The binder, an 88-residue minibinder, covered a largely helical surface of a DUF222 domain-containing protein from Nocardiaceae, where charged side chains lay among hydrophobic ones. Every structure and outcome here reflects a computer prediction of the interface rather than an experiment.

Target: MTVYSTDLTGLLATIKDTLGHRVAPALTDGTARQELAAVLEQLDNLTQRIAWDQAALAQTCERTEALATRLGLAPAGDVHAGVDALRARRRDVSDVLRAAYRDGAPRAGLVESVLEFSETDVAEQISVGLRAGLPI

Starting binder: DYDDDLEDLINSFKEFLNPMKYVLKSDDKELKKQLKKLAKKYKKKLKQYIRNYGGPRDKYKIFEELIDLLEEEKNEEDLLKMIDILIN

Backbone model:
């Protein structure tokens, strides 16, 4: 779980609760109630988007740590410490990979593991477009 | 923030470069096909990102050129030199 995700989910729940329980019952105009209902739906959609972003980030963190383990890196203290920690861990992985390929043939299966990791990584939206370029 | 996401993609591509160099030197035709398919995925993501959000195209042009050379299977010696530059 990331600090980013916890803060946003809590804020959205508070806003939704206030609008649904305090503001909606005070509205008597049918158009205003319909507009508020649409806002509540948008808040639900945004909440689902944040949960999806959290799951995608967690999966990327776990795949990165699995590759780090195959490379012999010491276990991370907190695999799910957020985007900045993930980027730092990815740099450690990259440095070890560069060294492993520089001086000779890599161990059996490592090439295939890195290709599989890269195929998933490029397909995942979290490092590239999750925050900026999610389509439709 | 957008620069960070693009850098994440470039770093993912750099991690891919090491097995790319090994596979290109091998006789394994199946791995070479997997390599080219994956390189096309990186090219598509990079172009989509740059087109949608902008950014310094000159900074990442060398990665586009590398992928183009890989897809064409031309100038293998130049391709390996470019990989060595990008890795180091």
């Amino acid at each position: 779980m990331t600090v980013y995700s916890t803060d946003l989910t809590g804020l959205l729940a508070t806003i939704k609760d206030t609008l649904g329980h305090r503001v909606a019952p005070a509205l008597t105009d049918g158009t205003a109630r319909q507009e508020l209902a649409a806002v509540l739906e948008q808040l639900d959609n945004l909440t689902q988007r944040i949960a999806w972003d959290q799951a995608a980030l967690a999966q990327t963190c776990e795949r990165t740590e699995a590759l780090a383990t195959r490379l012999g890196l010491a276990p991370a203290g907190d695999v799910h410490a957020g985007v900045d920690a993930l980027r730092a861990r990815r740099r450690d992985v990259s440095d070890v990979l560069r060294a492993a390929y520089r001086d000779g043939a890599p161990r059996a299966g490592l090439v295939e593991s890195v290709l599989e990791f890269s195929e998933t990584d490029v397909a995942e939206q979290i490092s590239v477009g999750l925050r900026a370029g999610l389509p439709i | 923030d957008y620069d960070d996401d693009l850098e994440d993609l470039i770093n993912s591509f750099k991690e891919f470069l090491n097995p790319m160099k090994y596979v290109l030197k091998s006789d394994d035709k199946e791995l070479k096909k997997q390599l080219k398919k994956l390189a096309k995925k990186y090219k598509k993501k990079l172009k989509q990102y740059i087109r949608n959000y902008g950014g310094p195209r000159d900074k990442y042009k060398i990665f586009e050129e590398l992928i183009d050379l890989l897809e064409e299977e031309k100038n293998e010696e130049d391709l390996l030199k470019m990989i060595d530059i990008l890795i180091n």

At the outset, the binder's first helix ran past the target's Arg87, Ser94 and Tyr101, and its second lay against the target's Leu115, Glu119 and Val122. Each candidate was built on, and compared with, the best design so far, the incumbent. Substitutions were always in the binder.

## Candidate 1

Changing glutamate 15 to threonine and leucine 38 to tyrosine ranked far worse. The glutamate had formed a salt bridge with the target's Arg90, and the leucine had rested against the target's Leu115, Ser118 and Glu119. No reliable binding arrangement emerged, so the cause remained unclear.

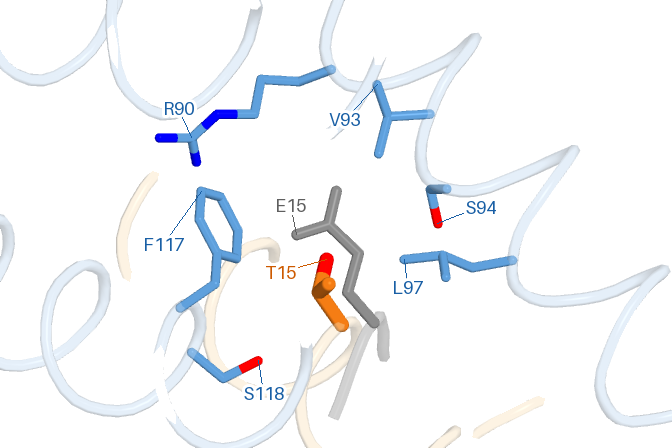
Glutamate 15 to threonine near the target's Arg90, Ser94 and Phe117, with the old side chain gray, the new one orange and target residues blue. The close-ups each come from a single predicted structure, whose polar contacts are dashed; the text counts only contacts that most of the models share.

## Candidate 2

Glutamine 34 to lysine with lysine 41 to phenylalanine ranked worse. The glutamine had only grazed the target's Leu115, while the original lysine had paired with the target's Glu119. The binder could not be placed with confidence, leaving no new contacts to interpret.

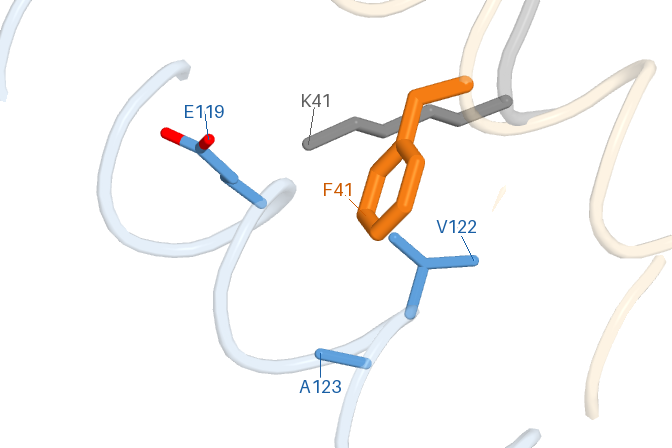
Lysine 41 to phenylalanine, with the target's Glu119, Val122 and Ala123.

## Candidate 3

Substituting glutamate 7 to glutamine and aspartate 8 to tyrosine gave a weaker expected binder. The glutamate had made no lasting contact, but the aspartate had formed a salt bridge with the target's Arg87. Losing that charge may have mattered, though the new placement was uncertain.

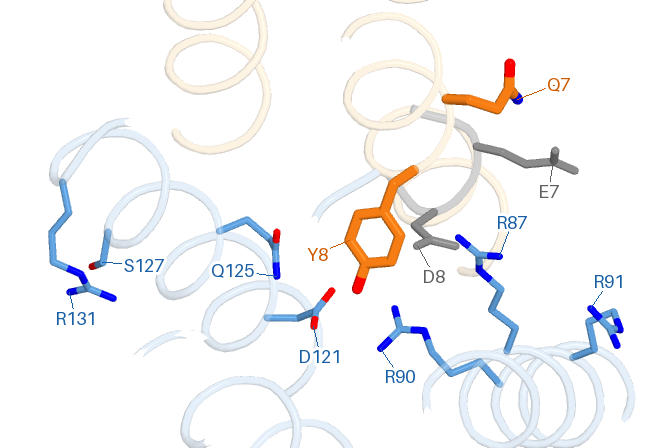
Aspartate 8 to tyrosine and glutamate 7 to glutamine, with the target's Arg87, Arg90 and Arg91.

## Candidate 4

Glutamate 15 to isoleucine and lysine 41 to leucine ranked better, becoming the incumbent. Both gave up salt bridges, but the glutamate had also sat near the like charge of the target's Asp121. The binder's Ile15 kept the target's Ser94 and reached its Phe117, while the new leucine stayed against the target's Val122. Hydrophobic packing and relief from repulsion plausibly outweighed the lost pairings.

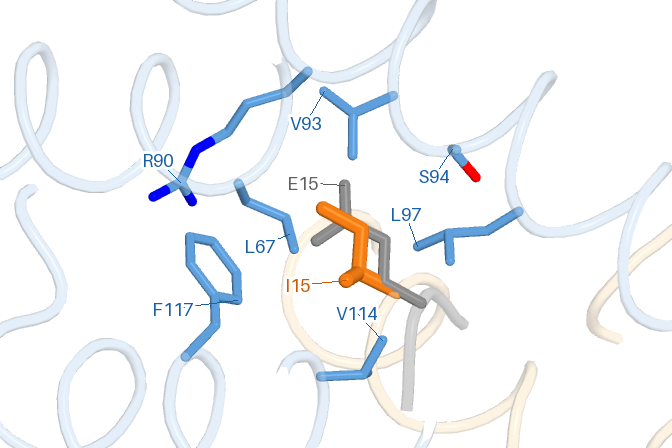
Glutamate 15 to isoleucine, with the target's Val93, Ser94, Leu97 and Phe117.

## Candidate 5

With asparagine 11 to glutamine and tyrosine 42 to phenylalanine, the design was expected to bind more strongly, and both were kept. Where the asparagine had made no consistent contact, the longer glutamine lay against the target's Arg90 and hydrogen-bonded to its Ser94. The binder's Asp8 and Ser12 also gained hydrogen bonds to that arginine. The phenylalanine loosened contact with the target's Val122, making the first helix the likelier source of improvement.

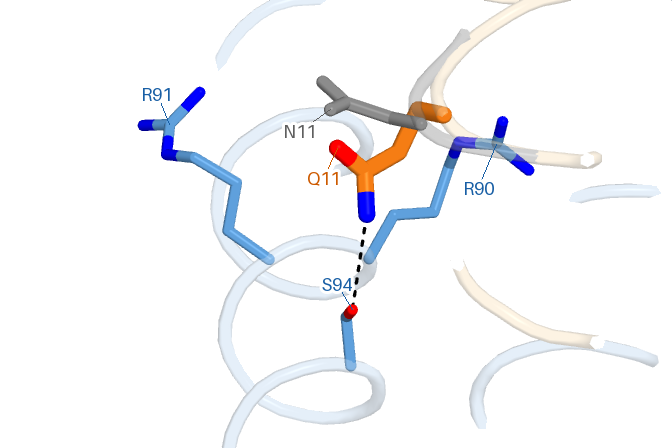
Asparagine 11 to glutamine, with the target's Arg90, Arg91 and Ser94.

## Candidate 6

Isoleucine 15 to methionine plus leucine 35 to phenylalanine ranked worse. The methionine extended to the target's Val93 and Leu97, and the phenylalanine settled against its Leu115. However, the binder's Gln11 left the target's Arg90, and the binder's Asn18 lost a hydrogen bond to the target's Ser94 backbone. The added packing may have disturbed its neighbors.

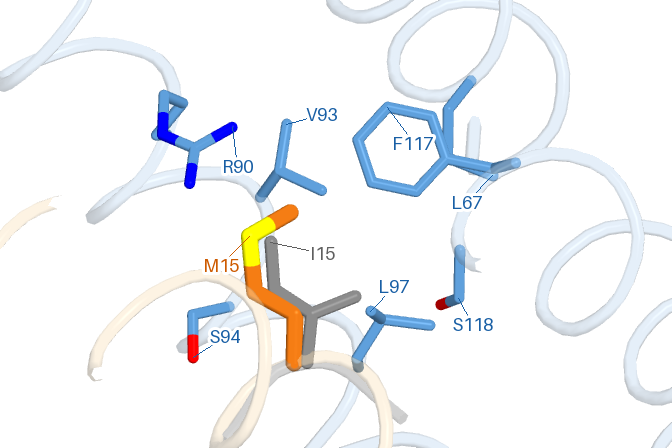
Isoleucine 15 to methionine, with the target's Val93, Ser94, Leu97 and Phe117.

## Candidate 7

Predicted binding was far weaker after phenylalanine 16 to tyrosine and leucine 38 to asparagine. Both positions lost the target's Val122, although the tyrosine gained its Leu115 and the asparagine hydrogen-bonded to that leucine's backbone. Adding polar groups together at this partly hydrophobic patch may have been costly.

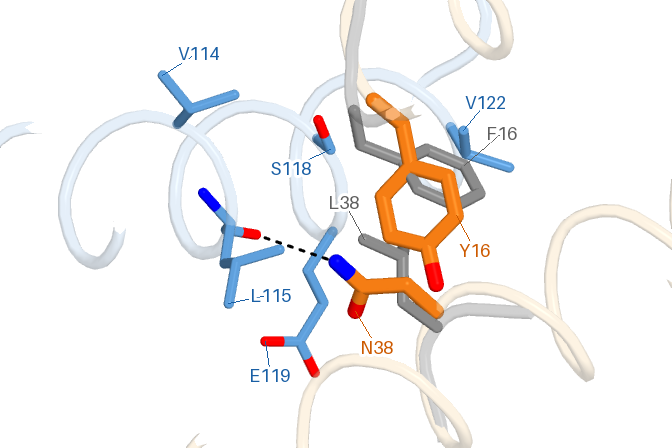
Leucine 38 to asparagine and phenylalanine 16 to tyrosine, with the target's Leu115, Ser118 and Val122.

## Candidate 8

Phenylalanine 16 to leucine, proline 19 to alanine, glutamine 48 to glutamate and leucine 86 to isoleucine together ranked worse. The smaller side chains covered less: position 16 lost the target's Val122, and position 19 its Tyr101 and Val111. Position 48 left the target's Leu130, and position 86 stayed outside the interface. Thinner packing was a plausible cause.

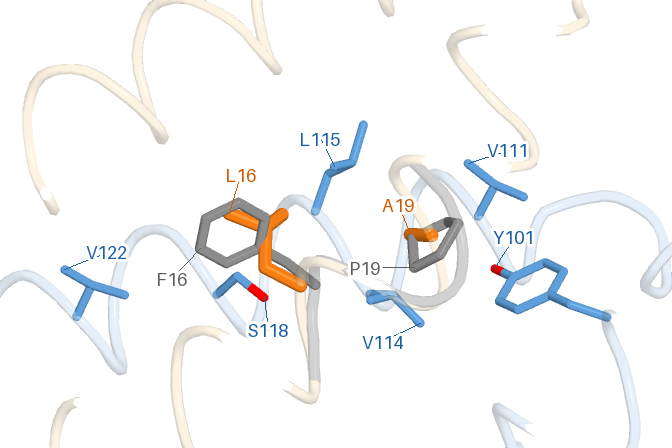
Proline 19 to alanine and phenylalanine 16 to leucine, with the target's Tyr101, Val111, Val114 and Val122.

## Candidate 9

Glutamine 11 to proline, asparagine 18 to histidine, leucine 41 to isoleucine and asparagine 88 to histidine ranked far worse. The binder's His18 added contact with the target's Tyr101, but its Ile41 lost the target's Ala123, and its His88 made no lasting contact. The proline forfeited glutamine's hydrogen bond to the target's Ser94 and, lacking a backbone NH, may have distorted the helix.

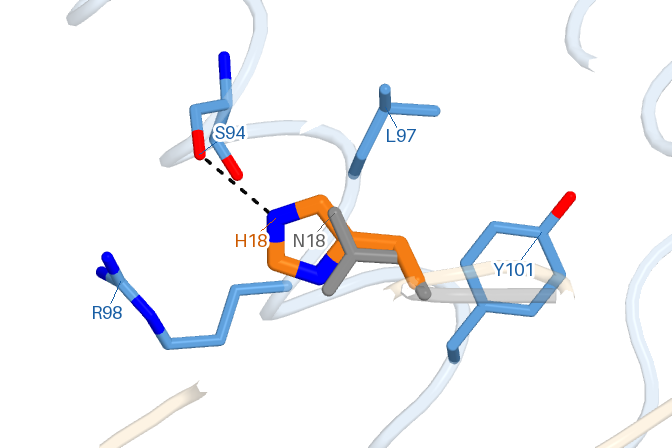
Asparagine 18 to histidine, with the target's Ser94, Leu97, Arg98 and Tyr101.

## Candidate 10

A weaker binder was predicted for glutamine 34 to serine with tyrosine 53 to leucine. The short serine only brushed the target's Leu115, where glutamine had packed, and the leucine lost a marginal contact with the target's Gly129. These small losses did not clearly explain the result.

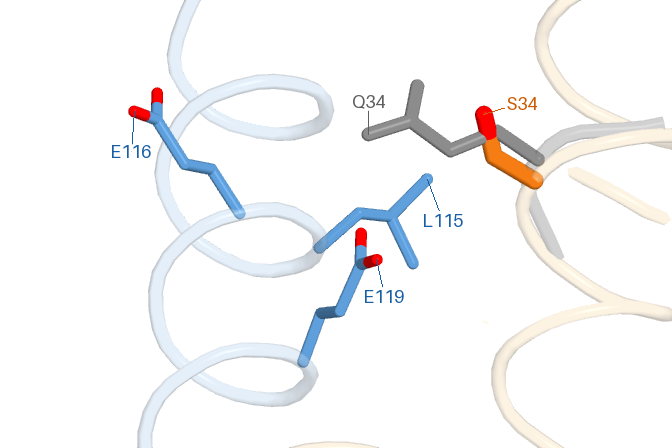
Glutamine 34 to serine, with the target's Leu115, Glu116 and Glu119.

## Candidate 11

Aspartate 8 to glycine and serine 12 to asparagine ranked far worse. The glycine, a poor helix former, lost the salt bridge to the target's Arg87. The asparagine kept a hydrogen bond to the target's Asp121 and added its Ser118, but neither position still bonded to the target's Arg90. This polar network appeared important.

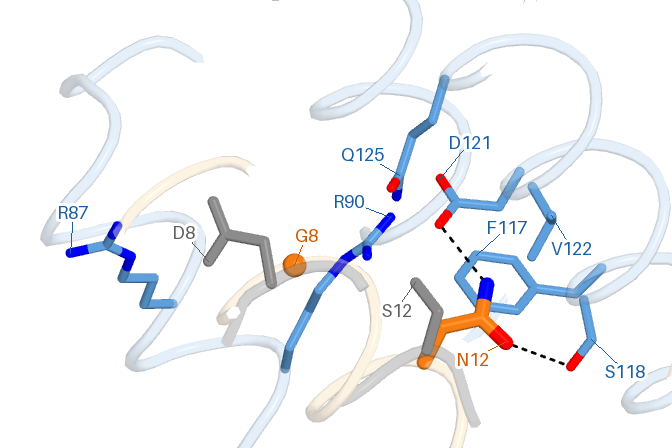
Serine 12 to asparagine and aspartate 8 to glycine, with the target's Arg87, Arg90, Ser118 and Asp121.

## Candidate 12

Aspartate 4 to glutamate, asparagine 18 to proline, lysine 44 to isoleucine and glutamine 48 to glutamate ranked better, and all were carried forward. The binder's longer Glu4 formed a salt bridge with the target's Arg87, and its Ile44 found the target's hydrophobic Ile126, which its Glu48 only skimmed. The proline traded a hydrogen bond to the target's Ser94 backbone for packing against its Tyr101, while the binder's Ile15 gained the target's Val93 and Leu97. No single substitution could be credited.

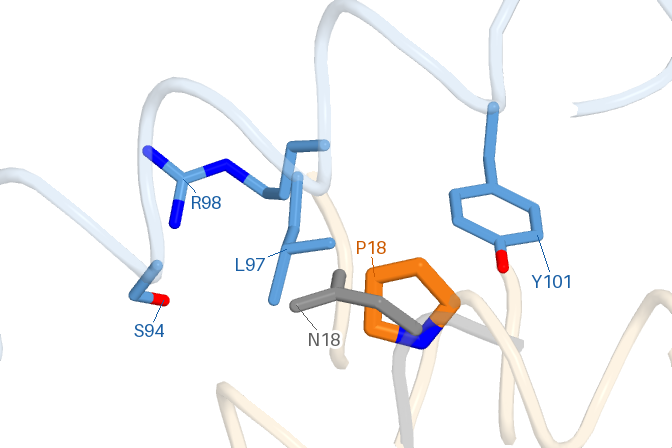
Asparagine 18 to proline, with the target's Ser94, Leu97, Arg98 and Tyr101.

## Candidate 13

Glutamate 30 to lysine, leucine 38 to isoleucine, lysine 45 to arginine and leucine 86 to isoleucine produced a stronger expected binder and the next incumbent. Positions 30 and 86 stayed clear of the target, and positions 38 and 45 kept their partners, including a hydrogen bond from 45 to the target's Gln125 backbone. The binder's Ile15 and Phe16 gained packing on the target's Arg90 and Ser118, respectively, but the contacts offered little explanation.

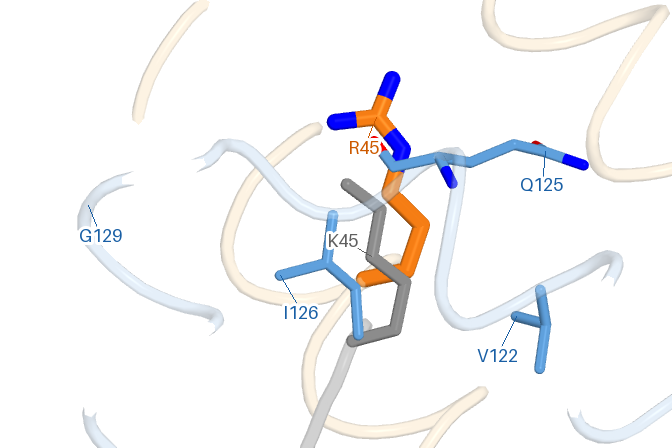
Lysine 45 to arginine, with the target's Val122, Gln125 and Ile126.

## Candidate 14

Aspartate 5 to histidine, isoleucine 15 to threonine, proline 19 to isoleucine and isoleucine 38 to serine ranked about level, so the incumbent stood. The histidine stayed off the interface, the threonine retained only the target's Phe117, and the serine made glancing contacts. The binder's Ile19 exchanged the target's Tyr101 for Leu115, while its Lys21 and Tyr22 gained the target's Tyr101 and Gly104, respectively, perhaps compensating.

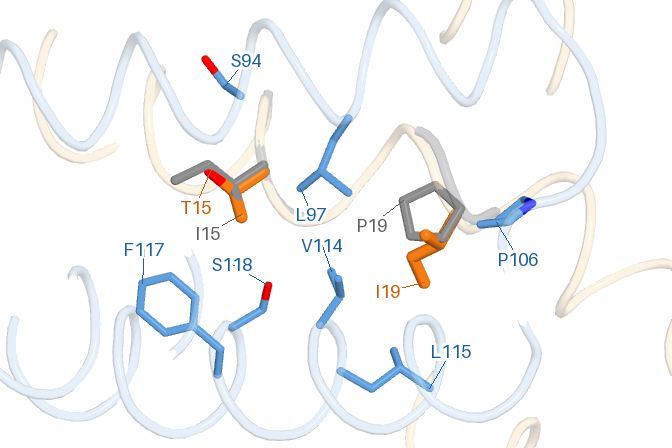
Isoleucine 15 to threonine and proline 19 to isoleucine, with the target's Val114, Leu115 and Phe117.

## Candidate 15

Isoleucine 38 to tryptophan with lysine 40 to tryptophan ranked worse. Position 38 gave up the target's Leu115 and Glu119 while reaching its Val122, and position 40 newly met its Leu134, Pro135 and Ile136. The binder's Leu41 lost the target's Val122 and Leu134, suggesting that the bulky rings displaced existing packing.

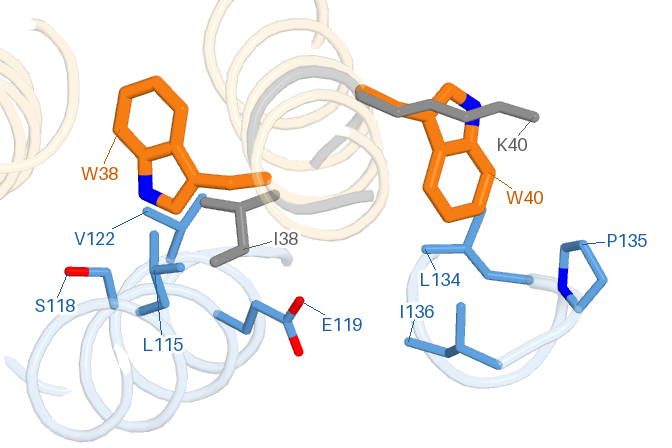
Isoleucine 38 to tryptophan and lysine 40 to tryptophan, with the target's Ser118, Val122, Leu134 and Ile136.

## Candidate 16

Isoleucine 15 to alanine and glutamate 48 to phenylalanine were expected to weaken binding greatly. The alanine kept only the target's Ser94, abandoning even its Phe117, which threonine had retained. The phenylalanine could not replace the hydrogen bonds that glutamate by then made to the target's Ser127. The binder's Asp8 and Gln11 also lost bonds to the target's Arg90, so the damage probably spread.

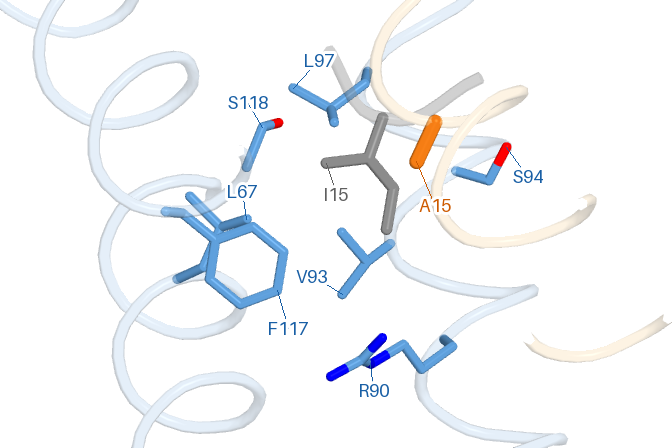
Isoleucine 15 to alanine, with the target's Val93, Ser94, Leu97 and Phe117.

## Candidate 17

The combination of glutamate 4 to aspartate, leucine 9 to asparagine, lysine 14 to glutamate and proline 18 to alanine ranked worse. The aspartate preserved the salt bridge to the target's Arg87, and positions 9 and 14 remained marginal. The alanine kept the target's Leu97 but lost its Arg98 and Tyr101. The binder's Gln11 also lost its hydrogen bond to the target's Ser94, possibly contributing.

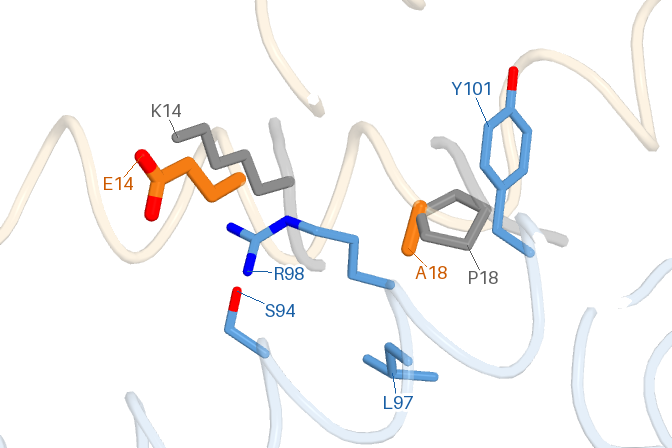
Proline 18 to alanine and lysine 14 to glutamate, with the target's Ser94, Leu97, Arg98 and Tyr101.

## Candidate 18

Proline 18 to serine with glutamate 48 to aspartate left the ranking essentially unchanged, and neither was kept. The serine held only the target's Leu97, and the shorter aspartate lost the hydrogen bonds to its Ser127. Either those contacts were dispensable, or gains compensated, as the binder's Lys21 met the target's Tyr101 and its Arg45 met the target's Val122.

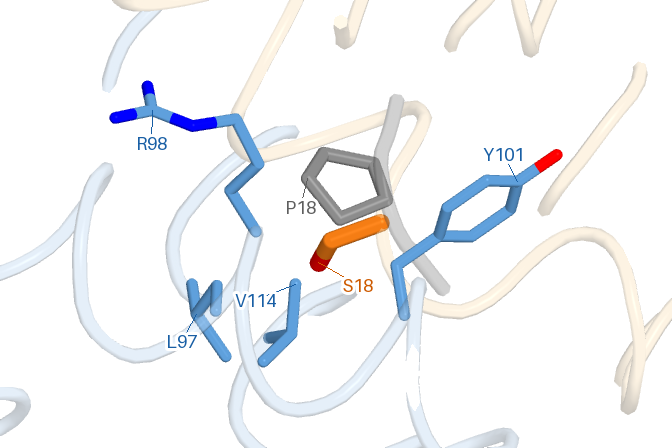
Proline 18 to serine, with the target's Leu97, Arg98 and Tyr101.

## The overall best design

Candidate 13, carrying the substitutions from candidates 4, 5 and 12 as well, ranked far better than the start and had a confidently predicted interface.

Final binder: DYDEDLEDLIQSFKIFLPPMKYVLKSDDKKLKKQLKKIAKLFKIRLKEYIRNYGGPRDKYKIFEELIDLLEEEKNEEDLLKMIDIIIN

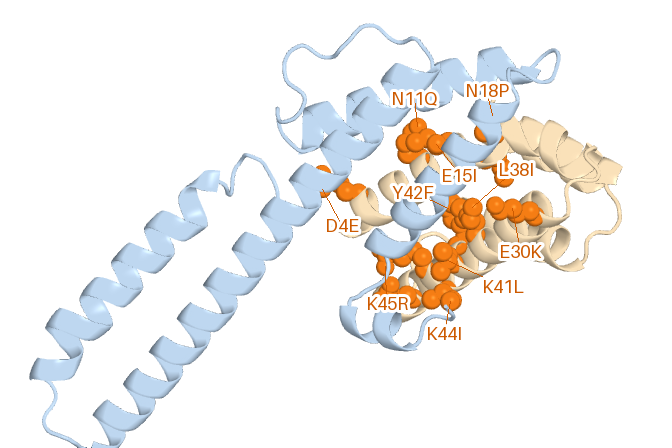
The final complex, with the target pale blue, the binder pale orange and side chains that differ from the start as orange spheres.

## What this target wants

Because substitutions came in groups, single-position preferences remained inferences. On the binder's first helix, the predictions favored acids at 4 and 8 facing the target's Arg87, and glutamine at 11 and serine at 12 hydrogen-bonding around its Arg90, Ser94 and Asp121. They favored isoleucine at 15 against the target's Val93, Leu97 and Phe117, phenylalanine at 16 against its Leu115 and Ser118, and nonpolar cover from 18, 19 and 22 around its Tyr101 and Val111.

On the second helix, they favored aliphatic side chains at 38, 41 and 44 along the target's Leu115, Val122 and Ile126, with a long basic residue at 45 reaching its Gln125 backbone. Smaller polar residues at 15, 18, 38 and 48 were tolerated in some combinations. The predictions disfavored designs with large aromatics at 38 or 41, alanine at 15 or 19, proline at 11, or no acid at 8.